Mutating a minibinder against a bacterial plasmid stabilization system protein

Target sequence: MSDYVLTPLAQADIFDIWSAITEDDDQAADRVEQAIFDACAFLAAGPGRGHTRPDLTVLPLRFWTLTRYPSYAIVYRSETEPLQIIAVLHGRRNMRRLLEGRQ

Starting binder: DEELIERFLAILREFYYEFRGNKEGKAKMYRYVKVVKRLSEDGNVDKRELYREIMKIINELEEEAEKERRRRRRQ

Predicted structure:
């Protein structure tokens, strides 16, 4: 049983990633989507597995880079029950701006 | 143009999480994304035909969503 929740903005992030890839390759879109959900479940099973990024935010957020798709990162709060997925980011540019206002 | 595309994708987002594990719903969503994205293409694309196809797929998505809701109520 997965013990995590997606914020509305994290839900939008995943859809945006999936729909952008689907434009060119349905199967690739589904593989990335599945990797994201698998990583969320993995983090729910071990909330300390990600790393803090004090260069990006002062909030107690942790970051986990997808192993197979390292341009994607999951941003989450590890101290909540259930674990809370705050964002799913593609690339490293503008991360600070994309996280602004998310808790 | 980009605004219109964003609006059509927002419609799909309402179905997206409902169809996890539903192959028929996913297949309709793939088609929808591709047709919507064609609205941004240059050339001799008949946008009226694309719009009609988008509306047809929206109806199919609604029908599949209702089937999915019935399945969940039975389980």
């Amino acid at each position: 049983m997965s013990d995590y929740v997606l914020t509305p903005l994290a839900q939008a992030d995943i859809f945006d990633i999936w729909s952008a890839i689907t434009e060119d390759d349905d199967q690739a879109a589904d593989r990335v989507e599945q990797a994201i959900f698998d990583a969320c479940a993995f983090l729910a099973a071990g909330p300390g597995r990600g790393h803090t990024r004090p260069d990006l935010t002062v909030l107690p957020l942790r970051f986990w880079t997808l192993t197979r798709y390292p341009s994607y990162a999951i941003v989450y709060r590890s101290e909540t029950e259930p674990l809370q997925i705050i964002a799913v980011l593609h690339g490293r540019r503008n991360m600070r701006r994309l996280l602004e206002g998310r808790q | 143009d980009e605004e219109l595309i964003e609006r059509f994708l927002a419609i799909l987002r309402e179905f997206y999480y409902e169809f996890r594990g539903n192959k028929e719903g996913k297949a309709k969503m793939y088609r929808y994304v591709k047709v919507v994205k064609r609205l941004s293409e240059d050339g001799n694309v008949d946008k009226r035909e694309l719009y009609r196809e988008i509306m047809k797929i929206i109806n199919e998505l609604e029908e599949e969503a209702e089937k999915e809701r019935r399945r969940r109520r039975r389980q």

All structures and outcomes here were computed, not measured, with each change judged by how a structure prediction model scored the interface.

1. Y17V, F19S and E41K together came out far behind in the prediction. Binder Y17, on helix 1, had lain against target L6, Q11 and F37 and hydrogen-bonded to the Q11 backbone; the shorter valine kept only a contact with Q11. K41, on helix 2, gained a salt bridge to target E23. Binder position 19 had no consistent target contact either way, so any cost there may have involved the binder's own fold. The starting sequence remained the working design.

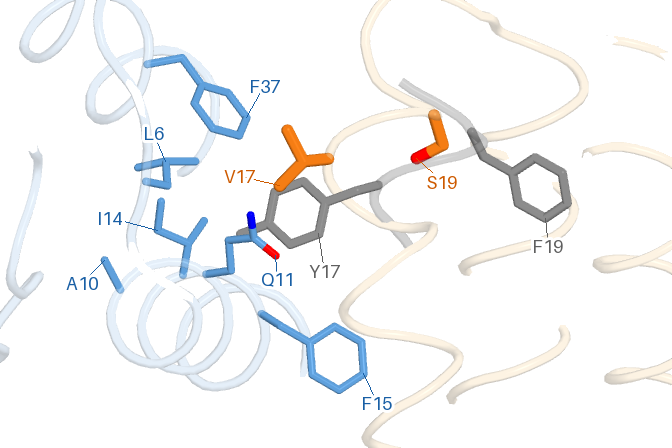
Y17V and F19S near target L6, Q11 and F37, with old side chains gray, new ones orange and target residues blue. Each close-up shows one of several predicted models, with close polar atoms joined by dashes; some don't hold up in repeat predictions, and the text doesn't count them.

2. The helix 2 mutations Y30K, K37Y and E41K were predicted to be helpful. Like the tyrosine before it, K30 lay along target W18, T22 and D26, but it replaced a hydrogen bond to target D30 with a salt bridge. Lysine plausibly suits this spot, with a hydrocarbon stem for the tryptophan and a positive tip for the acid. Y37 still touched target E23, while the salt bridge to that residue passed from binder position 37 to K41. All three mutations entered the working design.

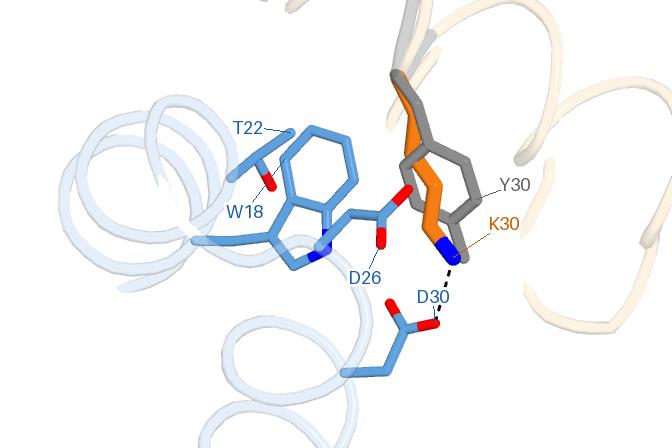
Y30K with target W18, T22, D26 and D30.

3. With A10E, Y17V, K26Q and Y37F, the binder was less likely to bind, by the model. Binder K26, on helix 2, had rested against target W18 and formed salt bridges to D30 and E33. Neutral glutamine held none of these, a likely cost beside such an acidic patch. V17 gave up target L6 and the backbone hydrogen bond, F37 kept the contact with target E23, and position 10 stayed out of the interface. Nothing was retained.

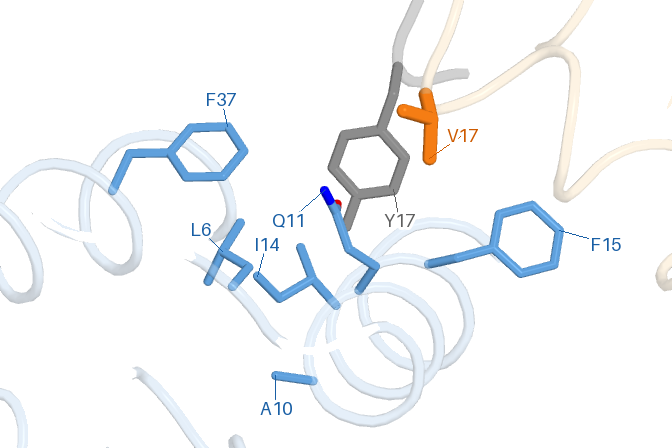
Y17V beside target L6, Q11 and F37.

4. L9R, R13K, R20A and V45L gave a variant that was inferior by the score, and it was dropped. On helix 1, R9 kept leucine's contact with target F15 and added a salt bridge to D16 and a hydrogen bond to S19. K13 touched target A12 and F15 as arginine had, and loop position 45 remained uninvolved. Alanine at loop position 20, however, could not reach target F37, and binder K26 lost its bridge to target D30. Those losses may have outweighed the new polar contacts.

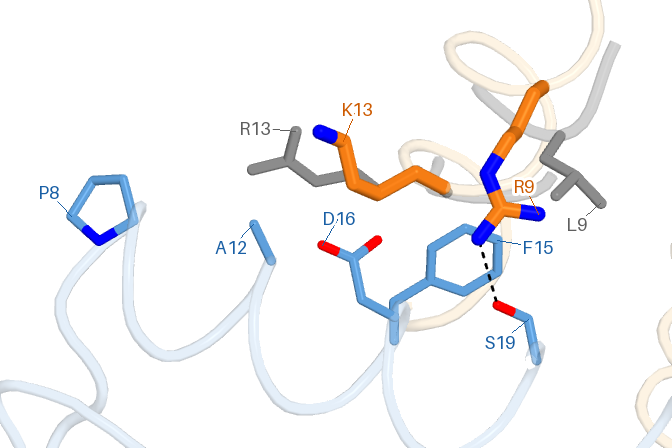
L9R and R13K with target A12, F15, D16 and S19.

5. The combination of L12D, R13K, K30T and Y37R was predicted to be very harmful. On helix 1, D12 put a carboxylate where leucine had met the ring of target F15, a poor chemical match. T30 reached only target D26, giving up W18, T22 and the D30 salt bridge. K13 preserved the old contacts, and R37 added a hydrogen bond to target S19, so positions 12 and 30 were the likelier culprits. The working design stood.

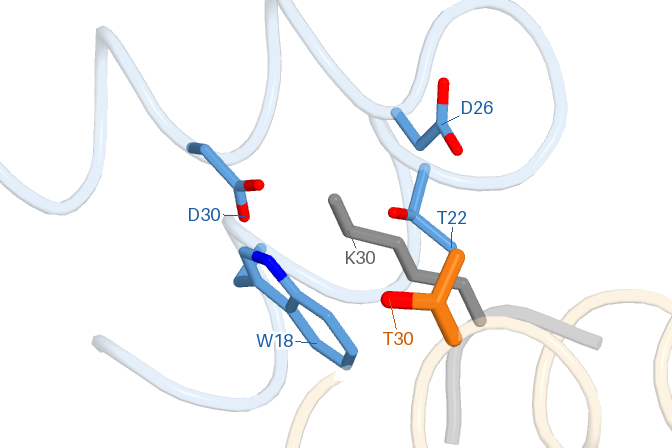
K30T against target W18, T22, D26 and D30.

6. L9G, R20Q, K30R and K41E came out behind in the prediction and were discarded. Glycine left only a grazing contact with target F15, which binder L12 also lost. Reversing the charge at position 41 removed the salt bridge to target E23. Q20 still met target F37, and R30 paired with both target D26 and D30, but that extra bridge apparently did not make up for the losses.

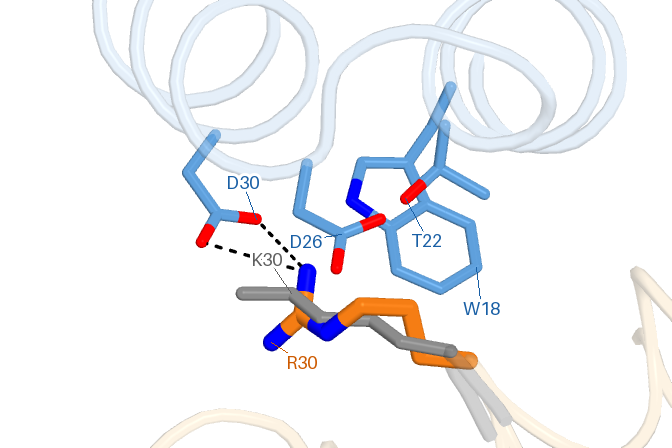
K30R among target W18, T22, D26 and D30.

7. After L9R, Y17V and E53G, the model rated the binder much less likely to bind. R9 stayed against target F15, and V17 again touched only target Q11. Elsewhere, binder L12 lost target F15 and binder V33 lost target W18 and T22. Position 53 made no regular target contact, but it sits in helix 3, where a flexible glycine could have weakened the scaffold. The variant was set aside.

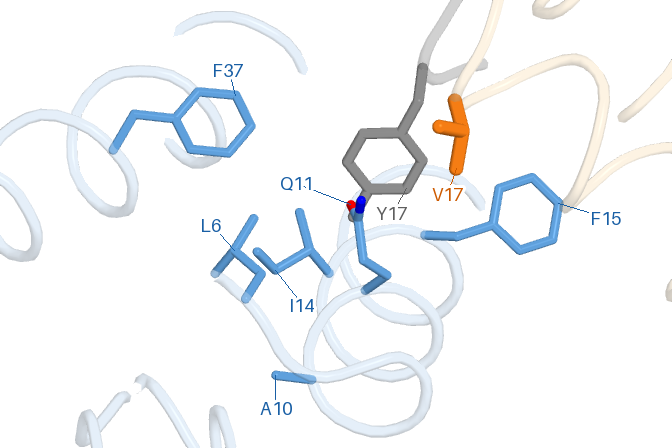
Y17V with target L6, Q11, I14 and F37 around it.

8. L9R, R13K and F19S were far inferior by the score, leaving the working design unchanged. R9 traded target F15 for a hydrogen bond to S19, K13 held target A12 and F15, and binder V33 slipped off target W18. These changes hardly explain so large a drop. As in step 1, replacing binder F19 with a small polar residue may have disturbed the fold, though neither step isolated it.

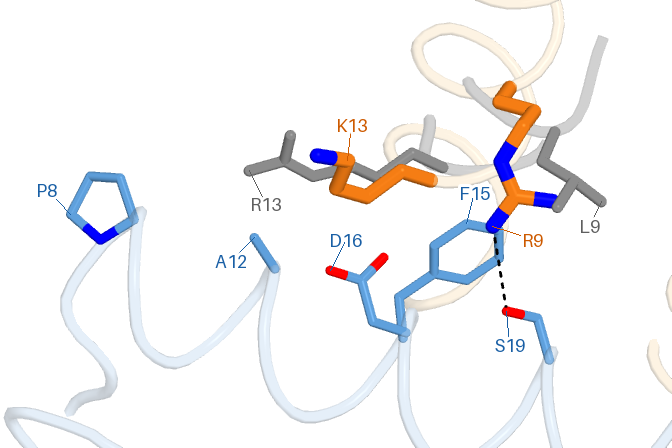
R13K and L9R near target A12, F15, D16 and S19.

9. Y16N, V33F and Y37S fell far behind in the prediction. Binder Y16, on helix 1, had fitted against target I14, F15 and W18 while hydrogen-bonding to E33; asparagine touched only F15. On helix 2, the bulkier F33 kept target W18 and S19 but lost T22, and S37 no longer reached target E23. The binder shifted on the target, probably for want of its aromatic anchor or of room at position 33. None of this was kept.

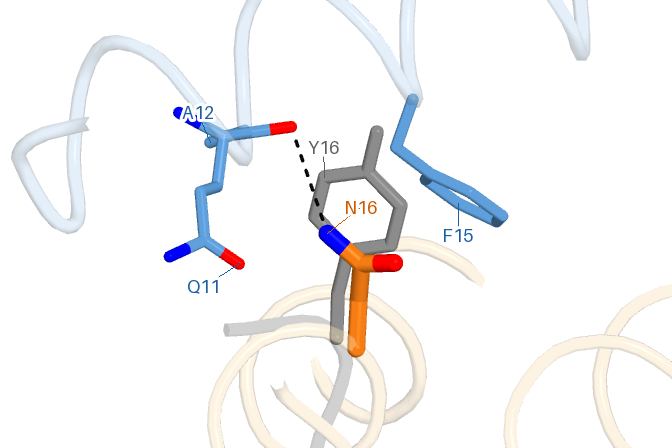
Y16N with target Q11, A12 and F15, the old binder laid onto the new pose.

10. The set R13K, Y17V, R20A and G25A was predicted to be harmful and was not adopted. K13 added a salt bridge to target D16, and position 25, on helix 2, stayed clear of the target. V17 lost target L6 and the backbone hydrogen bond, while A20 lost target F37. Shortening both side chains at once may have left that hydrophobic patch too bare.

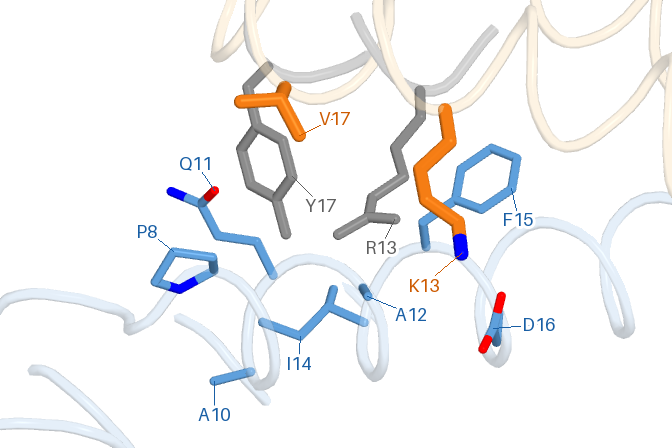
Y17V and R13K alongside target Q11, A12, F15 and D16.

11. L9V, R13N, R20L and Y37F were predicted to be harmless, with about the same result as the working design, which stayed. V9 only brushed target F15, and N13 kept F15 but lost A12. In apparent compensation, binder M29 and V33 picked up target F15, and binder F37 spread across target S19, A20 and E23. L20 maintained the contact with target F37, suggesting that position 20 needed reach more than charge.

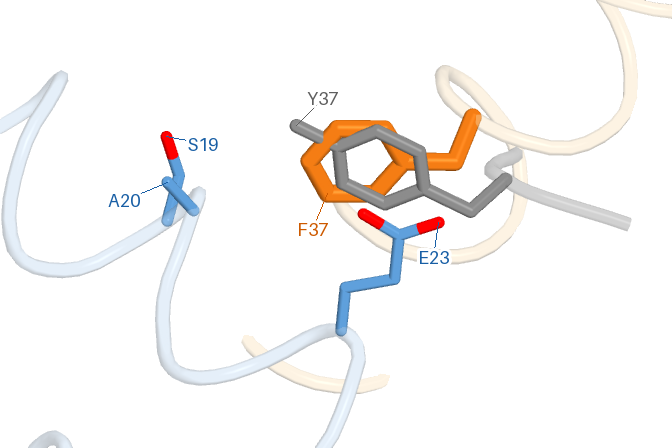
Y37F against target S19, A20 and E23.

12. With L9R, R13K, Y17V and G25A, the variant came out ahead in the prediction and became the working design. R9 exchanged target F15 for a salt bridge to D16, K13 kept target A12 and F15, and V17 touched only target Q11. A25 stayed off the interface, though alanine may have steadied helix 2 better than glycine. Each mutation had appeared in a losing set, so its value probably depended on its partners. This variant differed from step 10 only in having arginine at both 9 and 20, pointing to one or both of those residues.

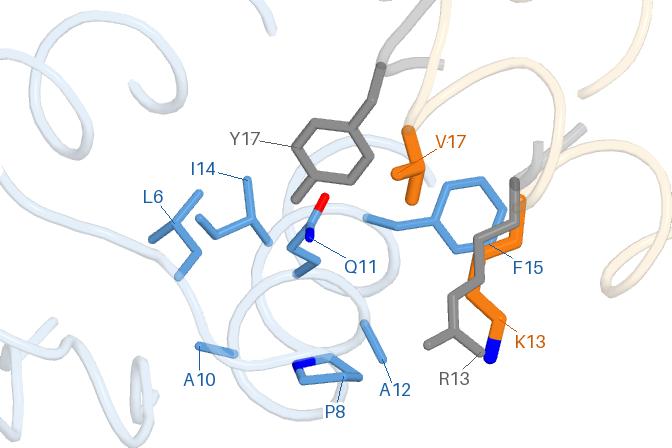
Y17V and R13K with target L6, Q11, A12 and F15.

13. K26N, V33L and Y37H made binding much less likely, by the model, and were rejected. N26 lost the salt bridge to target E33 and only skimmed W18 and D30, echoing the glutamine in step 3. L33 kept target W18, S19 and T22 but lost E23, which H37 scarcely reached. Helix 2 thus seemed to loosen its hold at both the charged patch and target E23.

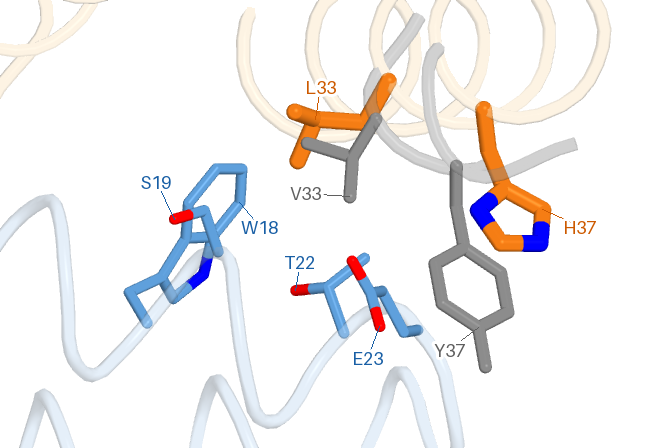
V33L and Y37H facing target W18, S19, T22 and E23.

14. Y16W, R20A, M29V and Y37H proved inferior by the score. The binder moved, with W16 meeting target Q11 and F15 and hydrogen-bonding to the Q11 backbone, but abandoning I14, W18 and E33. The larger ring may not have fitted tyrosine's site. A20 lost target F37, and helix 2 position 29 swapped a faint contact with target W18 for one with F15. H37 gained a hydrogen bond to the target E23 backbone, but binder K26 lost target W18 and E33. The working design was retained.

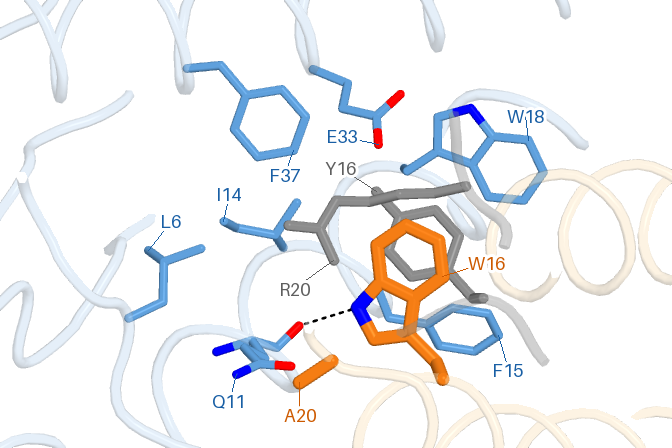
Y16W and R20A near target Q11, F15, W18, E33 and F37.

15. Together, R9E, L12H, Y16F and K34E were predicted to be severely harmful, and none was carried forward. The model could not place this binder reliably, so its contacts were unknown. Binder R9 and helix 2 residue K34 had paired with target D16 and D26, which glutamates would be expected to repel. H12 made a hydrophobic position more polar, and F16 lacked the hydroxyl that had bonded to target E33.

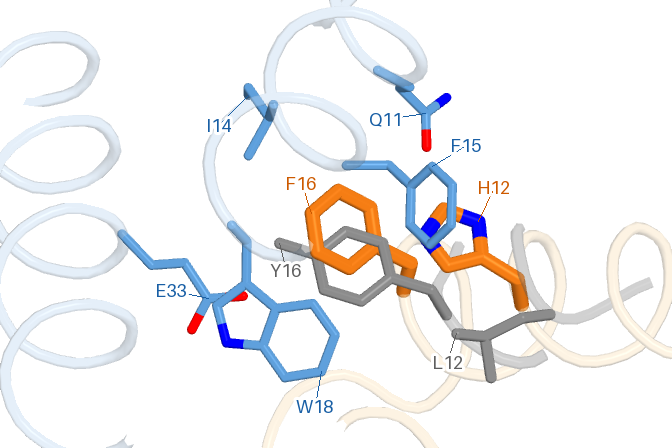
Y16F and L12H with target F15, W18 and E33, the variant laid onto the earlier design's pose.

16. K13R, R20G, K26R and Y37F ended up far behind in the prediction and were dropped. R13 gained a salt bridge to target D16 and binder F37 added target T22, but the binder changed position. G20 lost target F37, and R26 moved onto that residue, leaving target W18 and E33. Binder Y16 lost target I14, W18 and E33, so the new contacts seemingly came at the expense of the central ones.

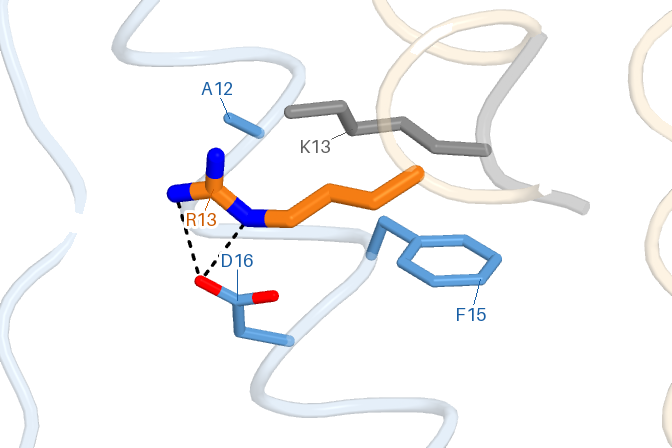
K13R beside target A12, F15 and D16.

17. R9Q, L12R and R20Y left the binder far less likely to bind, by the model, and the working design was unchanged. No dependable binding arrangement emerged, so contacts could not explain the result. Q9 lacked the charge for a salt bridge to target D16, R12 put a charge where leucine had met target F15, and Y20 brought a bulky ring to the loop beside target F37. Any of these could have contributed.

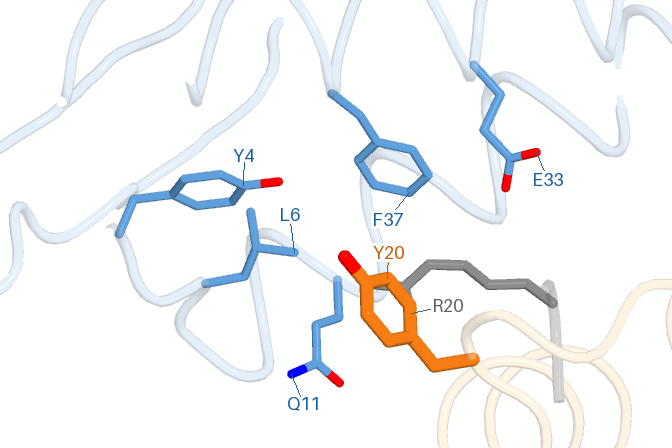
R20Y near target Y4, L6, E33 and F37.

The best design came from step 12 and carried L9R, R13K, Y17V, G25A, Y30K, K37Y and E41K. It was far superior to the start by the score, and its interface was predicted with confidence.

Final binder: DEELIERFRAILKEFYVEFRGNKEAKAKMKRYVKVVYRLSKDGNVDKRELYREIMKIINELEEEAEKERRRRRRQ

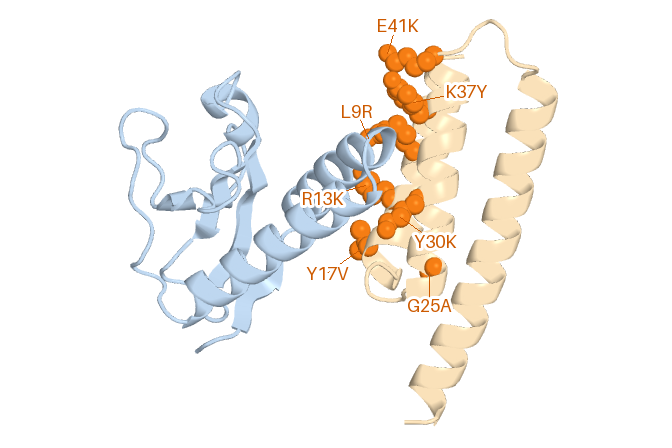
The whole final complex, with the target pale blue, the binder pale orange and side chains that differ from the start as orange spheres.

The predictions favored a hydrophobic center with positive charges around it, although mutations always came in groups, so individual preferences remain inferences. In the center, they favored binder Y16 against target I14, F15 and W18 with its hydroxyl on E33, L12 against target F15, and a compact V33 against target W18, S19 and T22. Around it, they favored binder R9 for target D16, and lysines at 26, 30 and 34 for target E33, D30 and D26, with K26 and K30 also covering W18. Binder position 20 seemed to need enough length to reach target F37, and position 37 suited tyrosine or phenylalanine beside target E23. Positions 13 and 17 were more forgiving, and K41's salt bridge was not among the final contacts.

Judging by the predictions, avoid polar residues at binder position 12, replacing Y16 or K26, enlarging V33, trimming position 20 to alanine or glycine, and placing acids opposite the target's acids. Away from the interface, F19S and E53G appeared only in heavy losses, so the predictions also favored leaving those scaffold residues alone.